The binder covers a surface of the OsmC-like protein from Aeropyrum that combines helices with neighbouring loops. Leucine, valine and methionine side chains form a hydrophobic patch there, with charged residues around it.

Target sequence: MAGSSEKFKIVLKPVTAEAVPSGDAVKVTTGGVQIDVYPEREAGGPERGLTPLGLLAASLASCEVLMSRLVGRMLGYNGFDVRVAVTADVQVAEGLRSLSIRYVFKGVDIDTANLIVSKVKELCPVYNSLVRNGVSVEENVEVE

The starting design is a 77-residue minibinder that meets this surface with two helices: SSPAEIRQQIENAKQFFADYVQDSQEEIAYIIEENGGAGDPEVRKEIEDIQQNVESMAEIMEEMLEFLEAKLEAALQ

In silico complex, binder last:
């Protein structure tokens, strides 16, 4: 029924990605999509290209947007927009040191935006997978 | 937001949670039917994961409703 677009399920299933070498890149297949991933620029990769660390930052940024939209629906609200920018500071051997997350909302007041962000951190599986002891998190919440 | 708008948000939020609980119960029933019961440990774990998610969502929804009720009370002042 058309209600599938209104139905929500938050039980997630395991996901799989396969990566194989392909010249100077790695071909990654996941979710029926194939993408090329390159070494970090500092490790000899191209000036422009998707990298493993870029994927890490992108996965968090996209999850934050999707979860913000979900929380908005949970609050009974359908008329806002949100943009999320993530910077991940990752160092060799140490791993993830810090995250900087910038949220820009349109269509909600600042109190509502702050509540949304608070609940997004409880619900976002990527955020909760990445944030652990020793990871510094800085958040900036803005309303246009 | 006007009191009328906030009241509508509260009703929408309650309906969202009611739908979520119903969808979860239907998923559990489907899992049981598809597997001929819940005796298999892996089937039981899947069901328990759904139940745990409902409990976690209930706690989050309760906090959100408290926020909305406080917002409504302020708007009626």
């Amino acid at each position: 029924m058309a209600g599938s677009s209104e139905k929500f399920k938050i039980v997630l299933k395991p996901v799989t990605a396969e990566a194989v070498p392909s010249g100077d890149a790695v071909k990654v297949t996941t979710g029926g999509v194939q993408i090329d991933v390159y070494p970090e620029r500092e490790a000899g990769g191209p000036e422009r290209g998707l990298t493993p660390l870029g994927l890490l930052a992108a996965s968090l940024a996209s999850c934050e947007v999707l979860m913000s939209r979900l929380v908005g629906r949970m609050l009974g609200y359908n008329g806002f927009d949100v943009r999320v920018a993530v910077t991940a500071d990752v160092q060799v051997a140490e791993g993830l040191r810090s995250l900087s997350i910038r949220y820009v909302f349109k269509g909600v007041d600042i109190d509502t935006a702050n509540l949304i962000v608070s609940k997004v951190k409880e619900l976002c599986p990527v955020y909760n997978s990445l944030v652990r002891n020793g990871v510094s998190v800085e958040e900036n919440v803005e309303v246009e | 937001s006007s009191p009328a708008e906030i009241r509508q948000q509260i009703e929408n939020a309650k309906q969202f949670f009611a739908d979520y609980v119903q969808d979860s119960q239907e998923e559990i029933a489907y899992i049981i039917e598809e597997n001929g019961g819940a005796g298999d440990p892996e089937v039981r774990k899947e069901i328990e994961d759904i139940q745990q998610n409902v409990e976690s969502m209930a706690e989050i929804m309760e906090e959100m409703l408290e926020f909305l009720e406080a917002k409504l009370e302020a708007a009626l002042q």

All structures and outcomes here are computed predictions, not laboratory measurements. Mutations are always in the binder, and each round starts from the current lead, the best design so far.

## Round 1: Ala13Arg and Glu63Asp

Ala13, in helix 1, rests against target Leu75, while Glu63, in helix 2, forms a salt bridge with target Lys119 near target Glu122. Carrying Ala13Arg and Glu63Asp, the modelled complex appears far less stable than the current lead. No reliable pose emerges. A charge beside a leucine could be responsible, as could the shorter acid, but the effects cannot be separated.

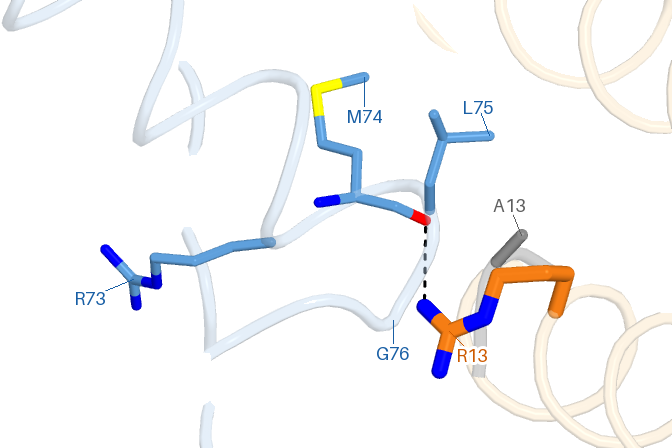
Ala13Arg beside target Arg73, Met74, Leu75 and Gly76, with the old side chain gray, the new one orange and target residues blue. Throughout, dashed lines are the polar contacts of just the one model drawn; the description keeps to bonds found in a majority of the models.

## Round 2: Met61Leu

Met61, in helix 2, touches target Met74. When Met61Leu is applied, contact with the target is expected to weaken. The binder's placement becomes uncertain; perhaps branched leucine cannot match methionine's reach and flexibility.

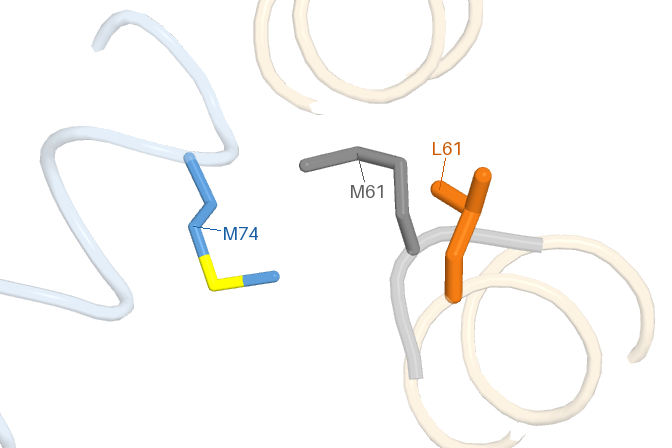
Met61Leu beside target Met74.

## Round 3: Leu68Met

Leu68, in helix 2, lies against target Leu75. The predicted effect of Leu68Met on binding is a reduction. There is no dependable pose to explain it, though in this design a more flexible side chain may pack less firmly.

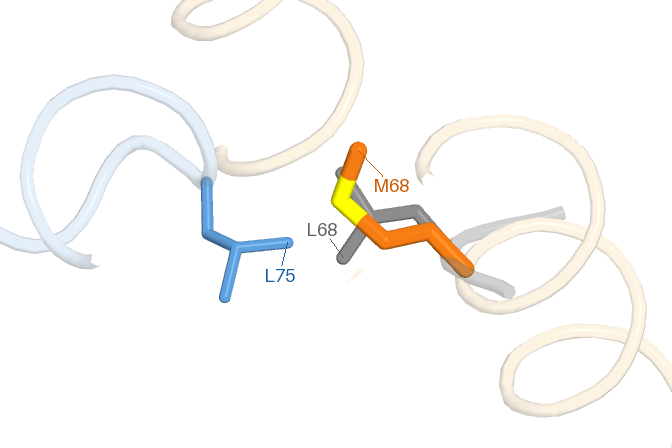
Leu68Met beside target Leu75.

## Round 4: Ala13Ile and Lys71Arg

Ala13 touches target Leu75, and Lys71, late in helix 2, makes a salt bridge to target Asp109 and a hydrogen bond to target Thr112. Predicted binding after Ala13Ile and Lys71Arg is on par with that of the current lead, which stays.

Ile13 keeps the Leu75 contact and adds a backbone hydrogen bond to target Met74, while Arg71 trades lysine's partners for packing against target Asp111. Nearby contacts also rearrange, so gains and losses may cancel.

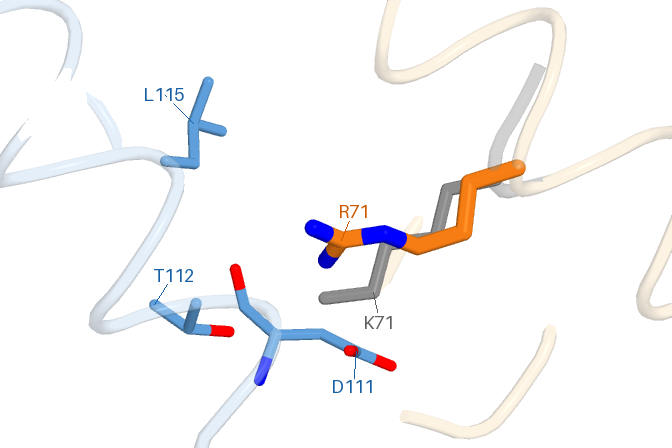
Lys71Arg with target Asp111, Thr112 and Leu115, the old binder overlaid on the new pose.

## Round 5: Glu26Asp

Glu26, in helix 1, only grazes target Lys7. As far as predicted binding goes, Glu26Asp is neutral, and it is not kept. Asp26 has no lasting target contact, which suggests there is little to lose here.

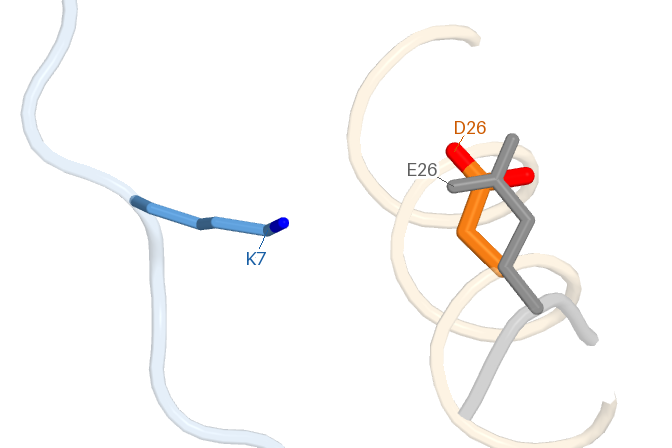
Glu26Asp near target Lys7.

## Round 6: Ile50Ala

Ile50, in helix 2, leans on Val11 in a target loop. Carrying Ile50Ala, the modelled complex appears about as stable as the current lead, so isoleucine stays. Ala50 touches target Ile10 instead, while binder Met57 loses Ile10 and binder Phe16 loses target Phe8. Bulk at position 50 seems dispensable.

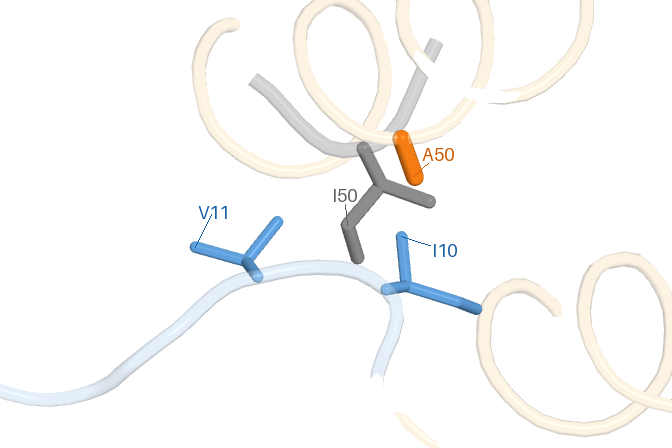
Ile50Ala beside target Ile10 and Val11.

## Round 7: Phe16Lys

Phe16, in helix 1, sits among target Phe8, Leu70, Arg73 and Met74. When Phe16Lys is applied, binding is predicted to weaken. No trustworthy pose results. Lysine probably gives up broad hydrophobic packing while bringing a positive charge close to target Arg73.

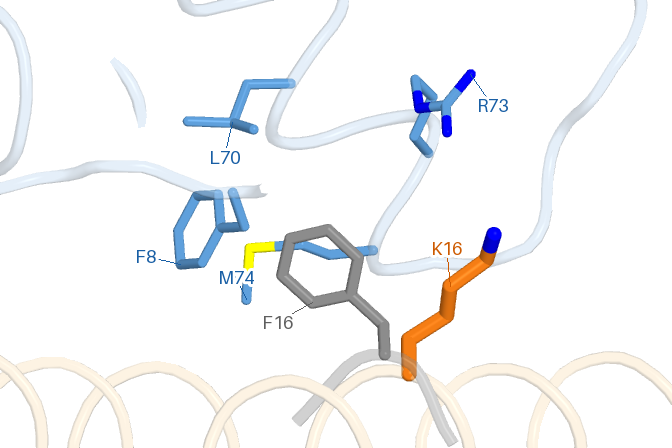
Phe16Lys among target Phe8, Leu70, Arg73 and Met74.

## Round 8: Met64Leu

Met64, in helix 2, contacts target Val71, Met74, Leu75 and Lys119. The computed effect of Met64Leu on binding is a large improvement, and this design becomes the current lead.

Leu64 keeps the hydrophobic partners and exchanges target Lys119 for Leu115. Binder Gln9 and Asn53 gain hydrogen bonds to the target backbone at Leu75 and Ile10 respectively, and binder Ile60 reaches target Met74. The more compact, less flexible leucine probably fits this nonpolar patch better and lets both helices settle.

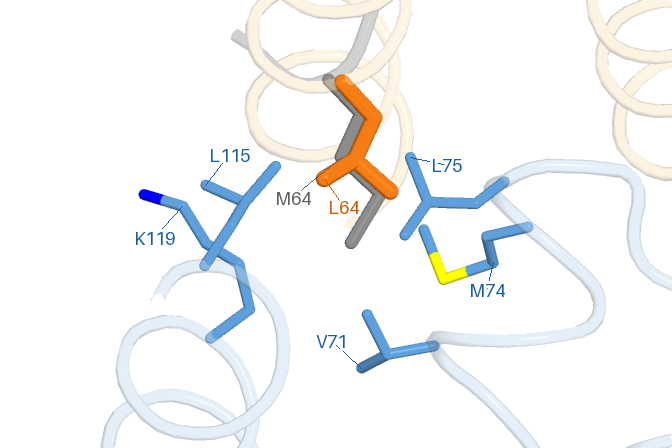
Met64Leu among target Val71, Met74, Leu75, Leu115 and Lys119.

## Round 9: Phe16Trp

Phe16 now touches target Leu70, Arg73 and Met74. Predicted binding after Phe16Trp roughly matches that of the current lead, so phenylalanine stays. Trp16 has the same partners, although binder Ala13 loses target Leu75. Either aromatic ring seems to serve, with no reward for extra size.

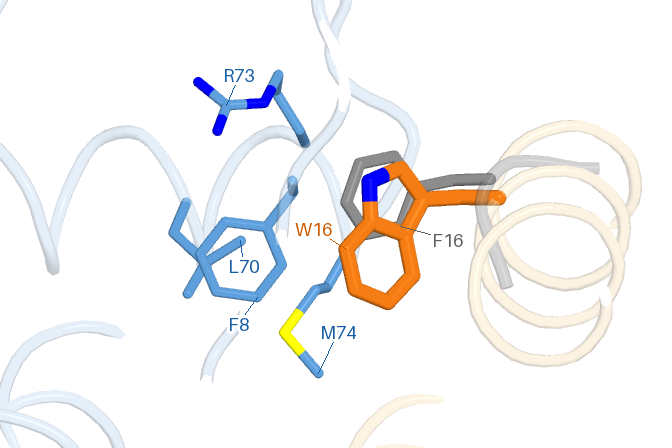
Phe16Trp with target Phe8, Leu70, Arg73 and Met74.

## Round 10: Ser1Gln

Ser1, at the binder's N-terminus, has no consistent contact with the target. For predicted binding, Ser1Gln is neutral, and it is set aside. Gln1 finds no partner either, which probably explains the result.

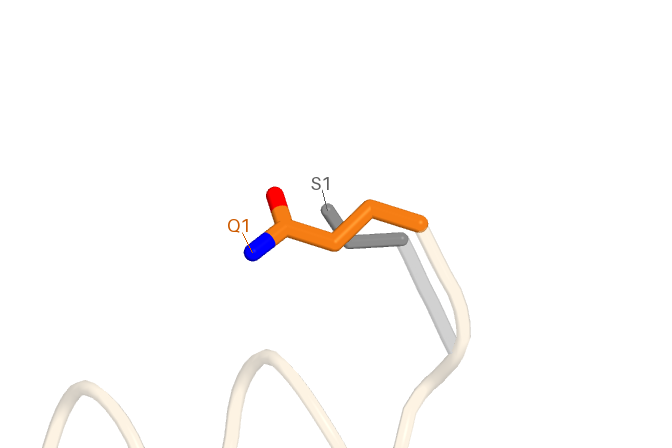
Ser1Gln, with no target residue close enough to draw.

## Round 11: Glu46Lys

Glu46, in helix 2, forms a salt bridge with target Lys13. Carrying Glu46Lys, the modelled complex appears about as stable as the current lead, which is retained. That bridge disappears, as does the one from binder Glu27 to target Lys9. These peripheral charge pairs seem to add little, perhaps because water competes for them.

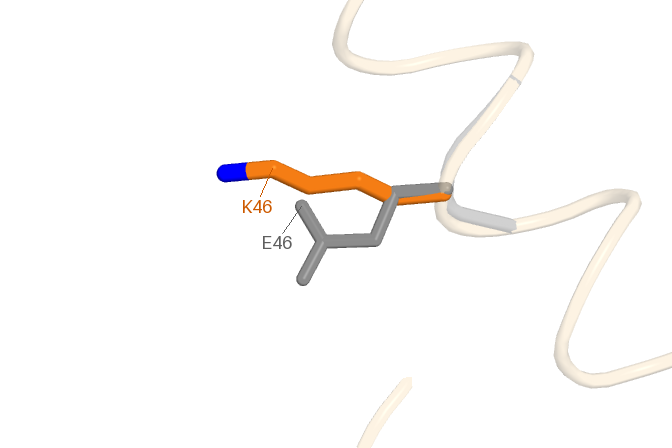
Glu46Lys, with the old binder overlaid on the new pose and no target residue near enough to draw.

## Round 12: Leu68Met

Leu68 still lies against target Leu75, now with Leu64 one helical turn away in the binder. When Leu68Met is applied, predicted binding is essentially unchanged, and leucine stays. Met68 keeps the Leu75 contact. Only Met64Leu distinguishes this from the loss in round 3, so better packing at position 64 appears to make its neighbour more tolerant.

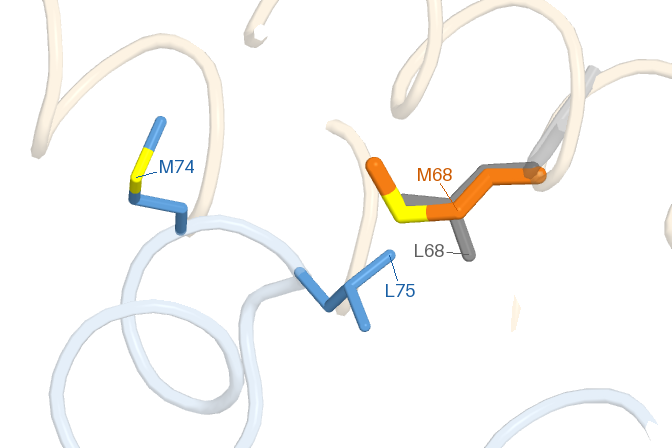
Leu68Met beside target Met74 and Leu75.

## Round 13: Lys71Ile

Lys71 pairs with target Asp109 and donates a hydrogen bond to target Thr112. The predicted effect of Lys71Ile on binding is a reduction.

Ile71 merely brushes target Leu115, and the binder shifts. Its Gln9 and Asn12 lose their hydrogen bonds to the target backbone, and its Glu5 approaches the like-charged target Asp109. A long, positively charged side chain may help position this end of the binder, consistent with arginine being tolerated in round 4.

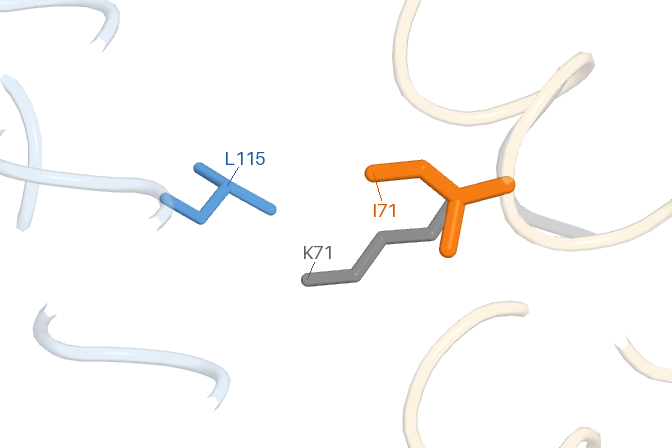
Lys71Ile near target Leu115, the old binder overlaid on the new pose.

## Round 14: Glu46Asp

Glu46 pairs with target Lys13 in the current lead. Computed binding after Glu46Asp is about the same, so glutamate stays. The shorter aspartate holds no steady contact, again suggesting that this salt bridge is optional.

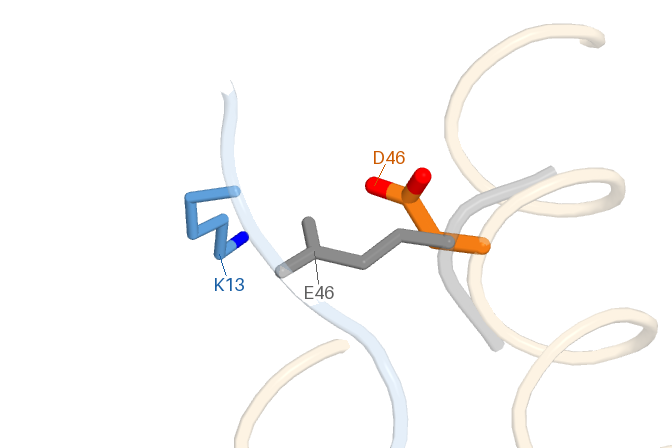
Glu46Asp near target Lys13.

## Round 15: Phe67Tyr

Phe67, in helix 2, covers target Asp111, Thr112 and Leu115. As far as predicted binding goes, Phe67Tyr is detrimental.

Tyr67 retains only Leu115, and the binder moves. Its Gln9 finds new partners in target Tyr77 and Thr112, but the hydrogen bonds to the target backbone at Leu75 and Gly76 are lost. The added hydroxyl may be hard to fit or to strip of water.

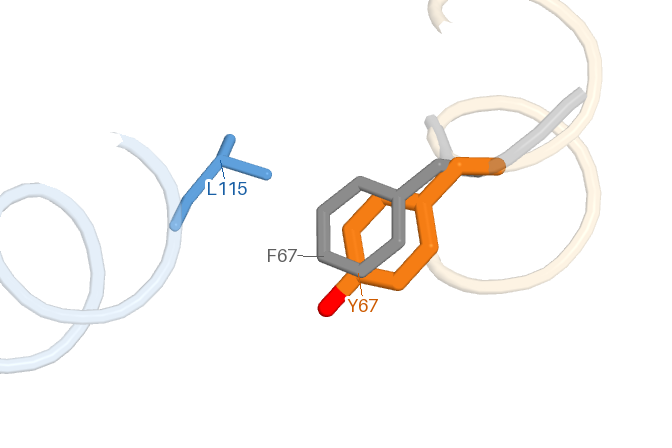
Phe67Tyr beside target Leu115, the old binder overlaid on the new pose.

## Round 16: Phe17Met and Ile60Leu

Phe17, in helix 1, has no persistent target contact, while Ile60, in helix 2, touches target Met74, Lys119 and Leu123. Carrying Phe17Met and Ile60Leu, the modelled complex appears more stable than the current lead, and both mutations are carried forward.

Leu60 keeps those partners and adds target Phe8, while Met17 stays out of steady contact. Binder Asn53 and Ser56 gain hydrogen bonds to the target backbone at Val11 and Lys9 respectively, though some other contacts lapse. Leucine's different branching may improve the fit beside this loop, but an indirect contribution from Met17 cannot be excluded.

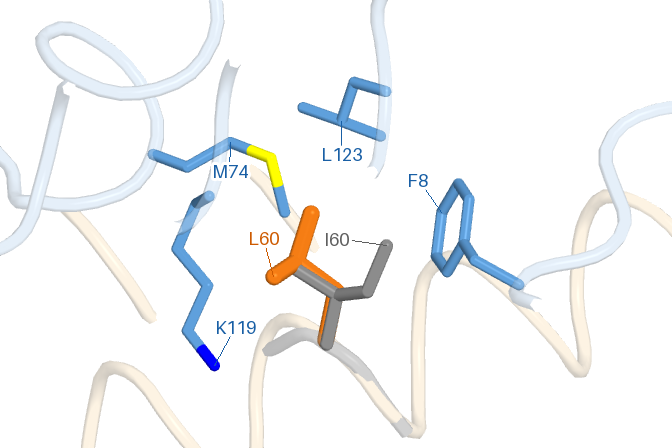
Ile60Leu among target Phe8, Met74, Lys119 and Leu123, the old binder overlaid on the new pose.

## Round 17: Gln9Leu

Gln9, in helix 1, lies against target Gly76 and Tyr77 and donates a hydrogen bond to the backbone of target Leu75. When Gln9Leu is applied, binding is expected to strengthen, and the mutation is kept.

Leu9 preserves the packing without the hydrogen bond, and binder Lys71 loses its bond to target Thr112. Nonpolar packing near the tyrosine may be worth more than a polar bond for which water competes.

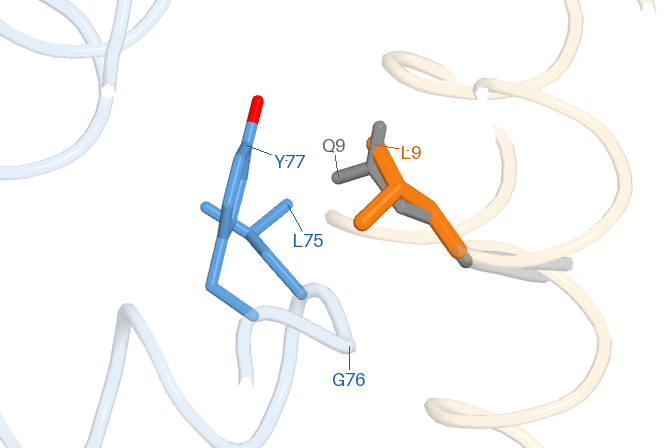
Gln9Leu beside target Leu75, Gly76 and Tyr77.

## What this target wants

The best design overall carries Gln9Leu, Phe17Met, Ile60Leu and Met64Leu, and is predicted to bind far better than the start, with a confidently modelled interface.

Final sequence: SSPAEIRQLIENAKQFMADYVQDSQEEIAYIIEENGGAGDPEVRKEIEDIQQNVESMAELMEELLEFLEAKLEAALQ

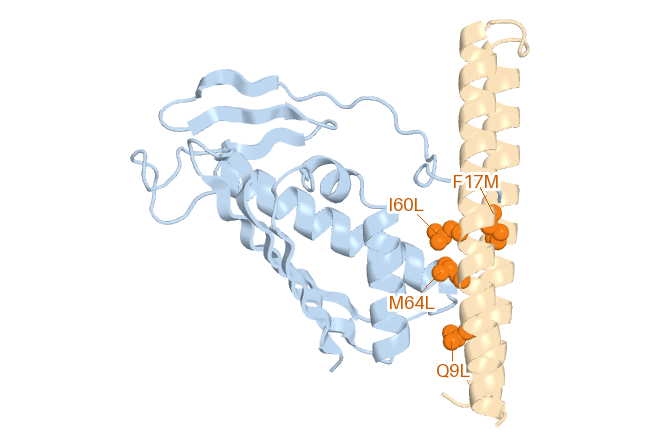
The final complex, with the target pale blue, the binder pale orange and side chains that differ from the start as orange spheres.

The predictions favor closely fitted hydrophobic side chains around target Val71, Met74 and Leu75. In the binder, leucine at 64 has the strongest support, followed by leucine at 9; leucine at 60 is supported only together with Met17. Shape matters, since methionine is preferred to leucine at 61, and leucine is the safer choice at 68.

Around this core, they favor an aromatic ring at binder position 16, phenylalanine at 67 against target Leu115, and a positive side chain at 71, where lysine pairs with target Asp109. They argue against lysine at 16, tyrosine at 67, isoleucine at 71, and Arg13 combined with Asp63. Binder positions 1, 26, 46 and 50 tolerate the substitutions tried, with no predicted gain.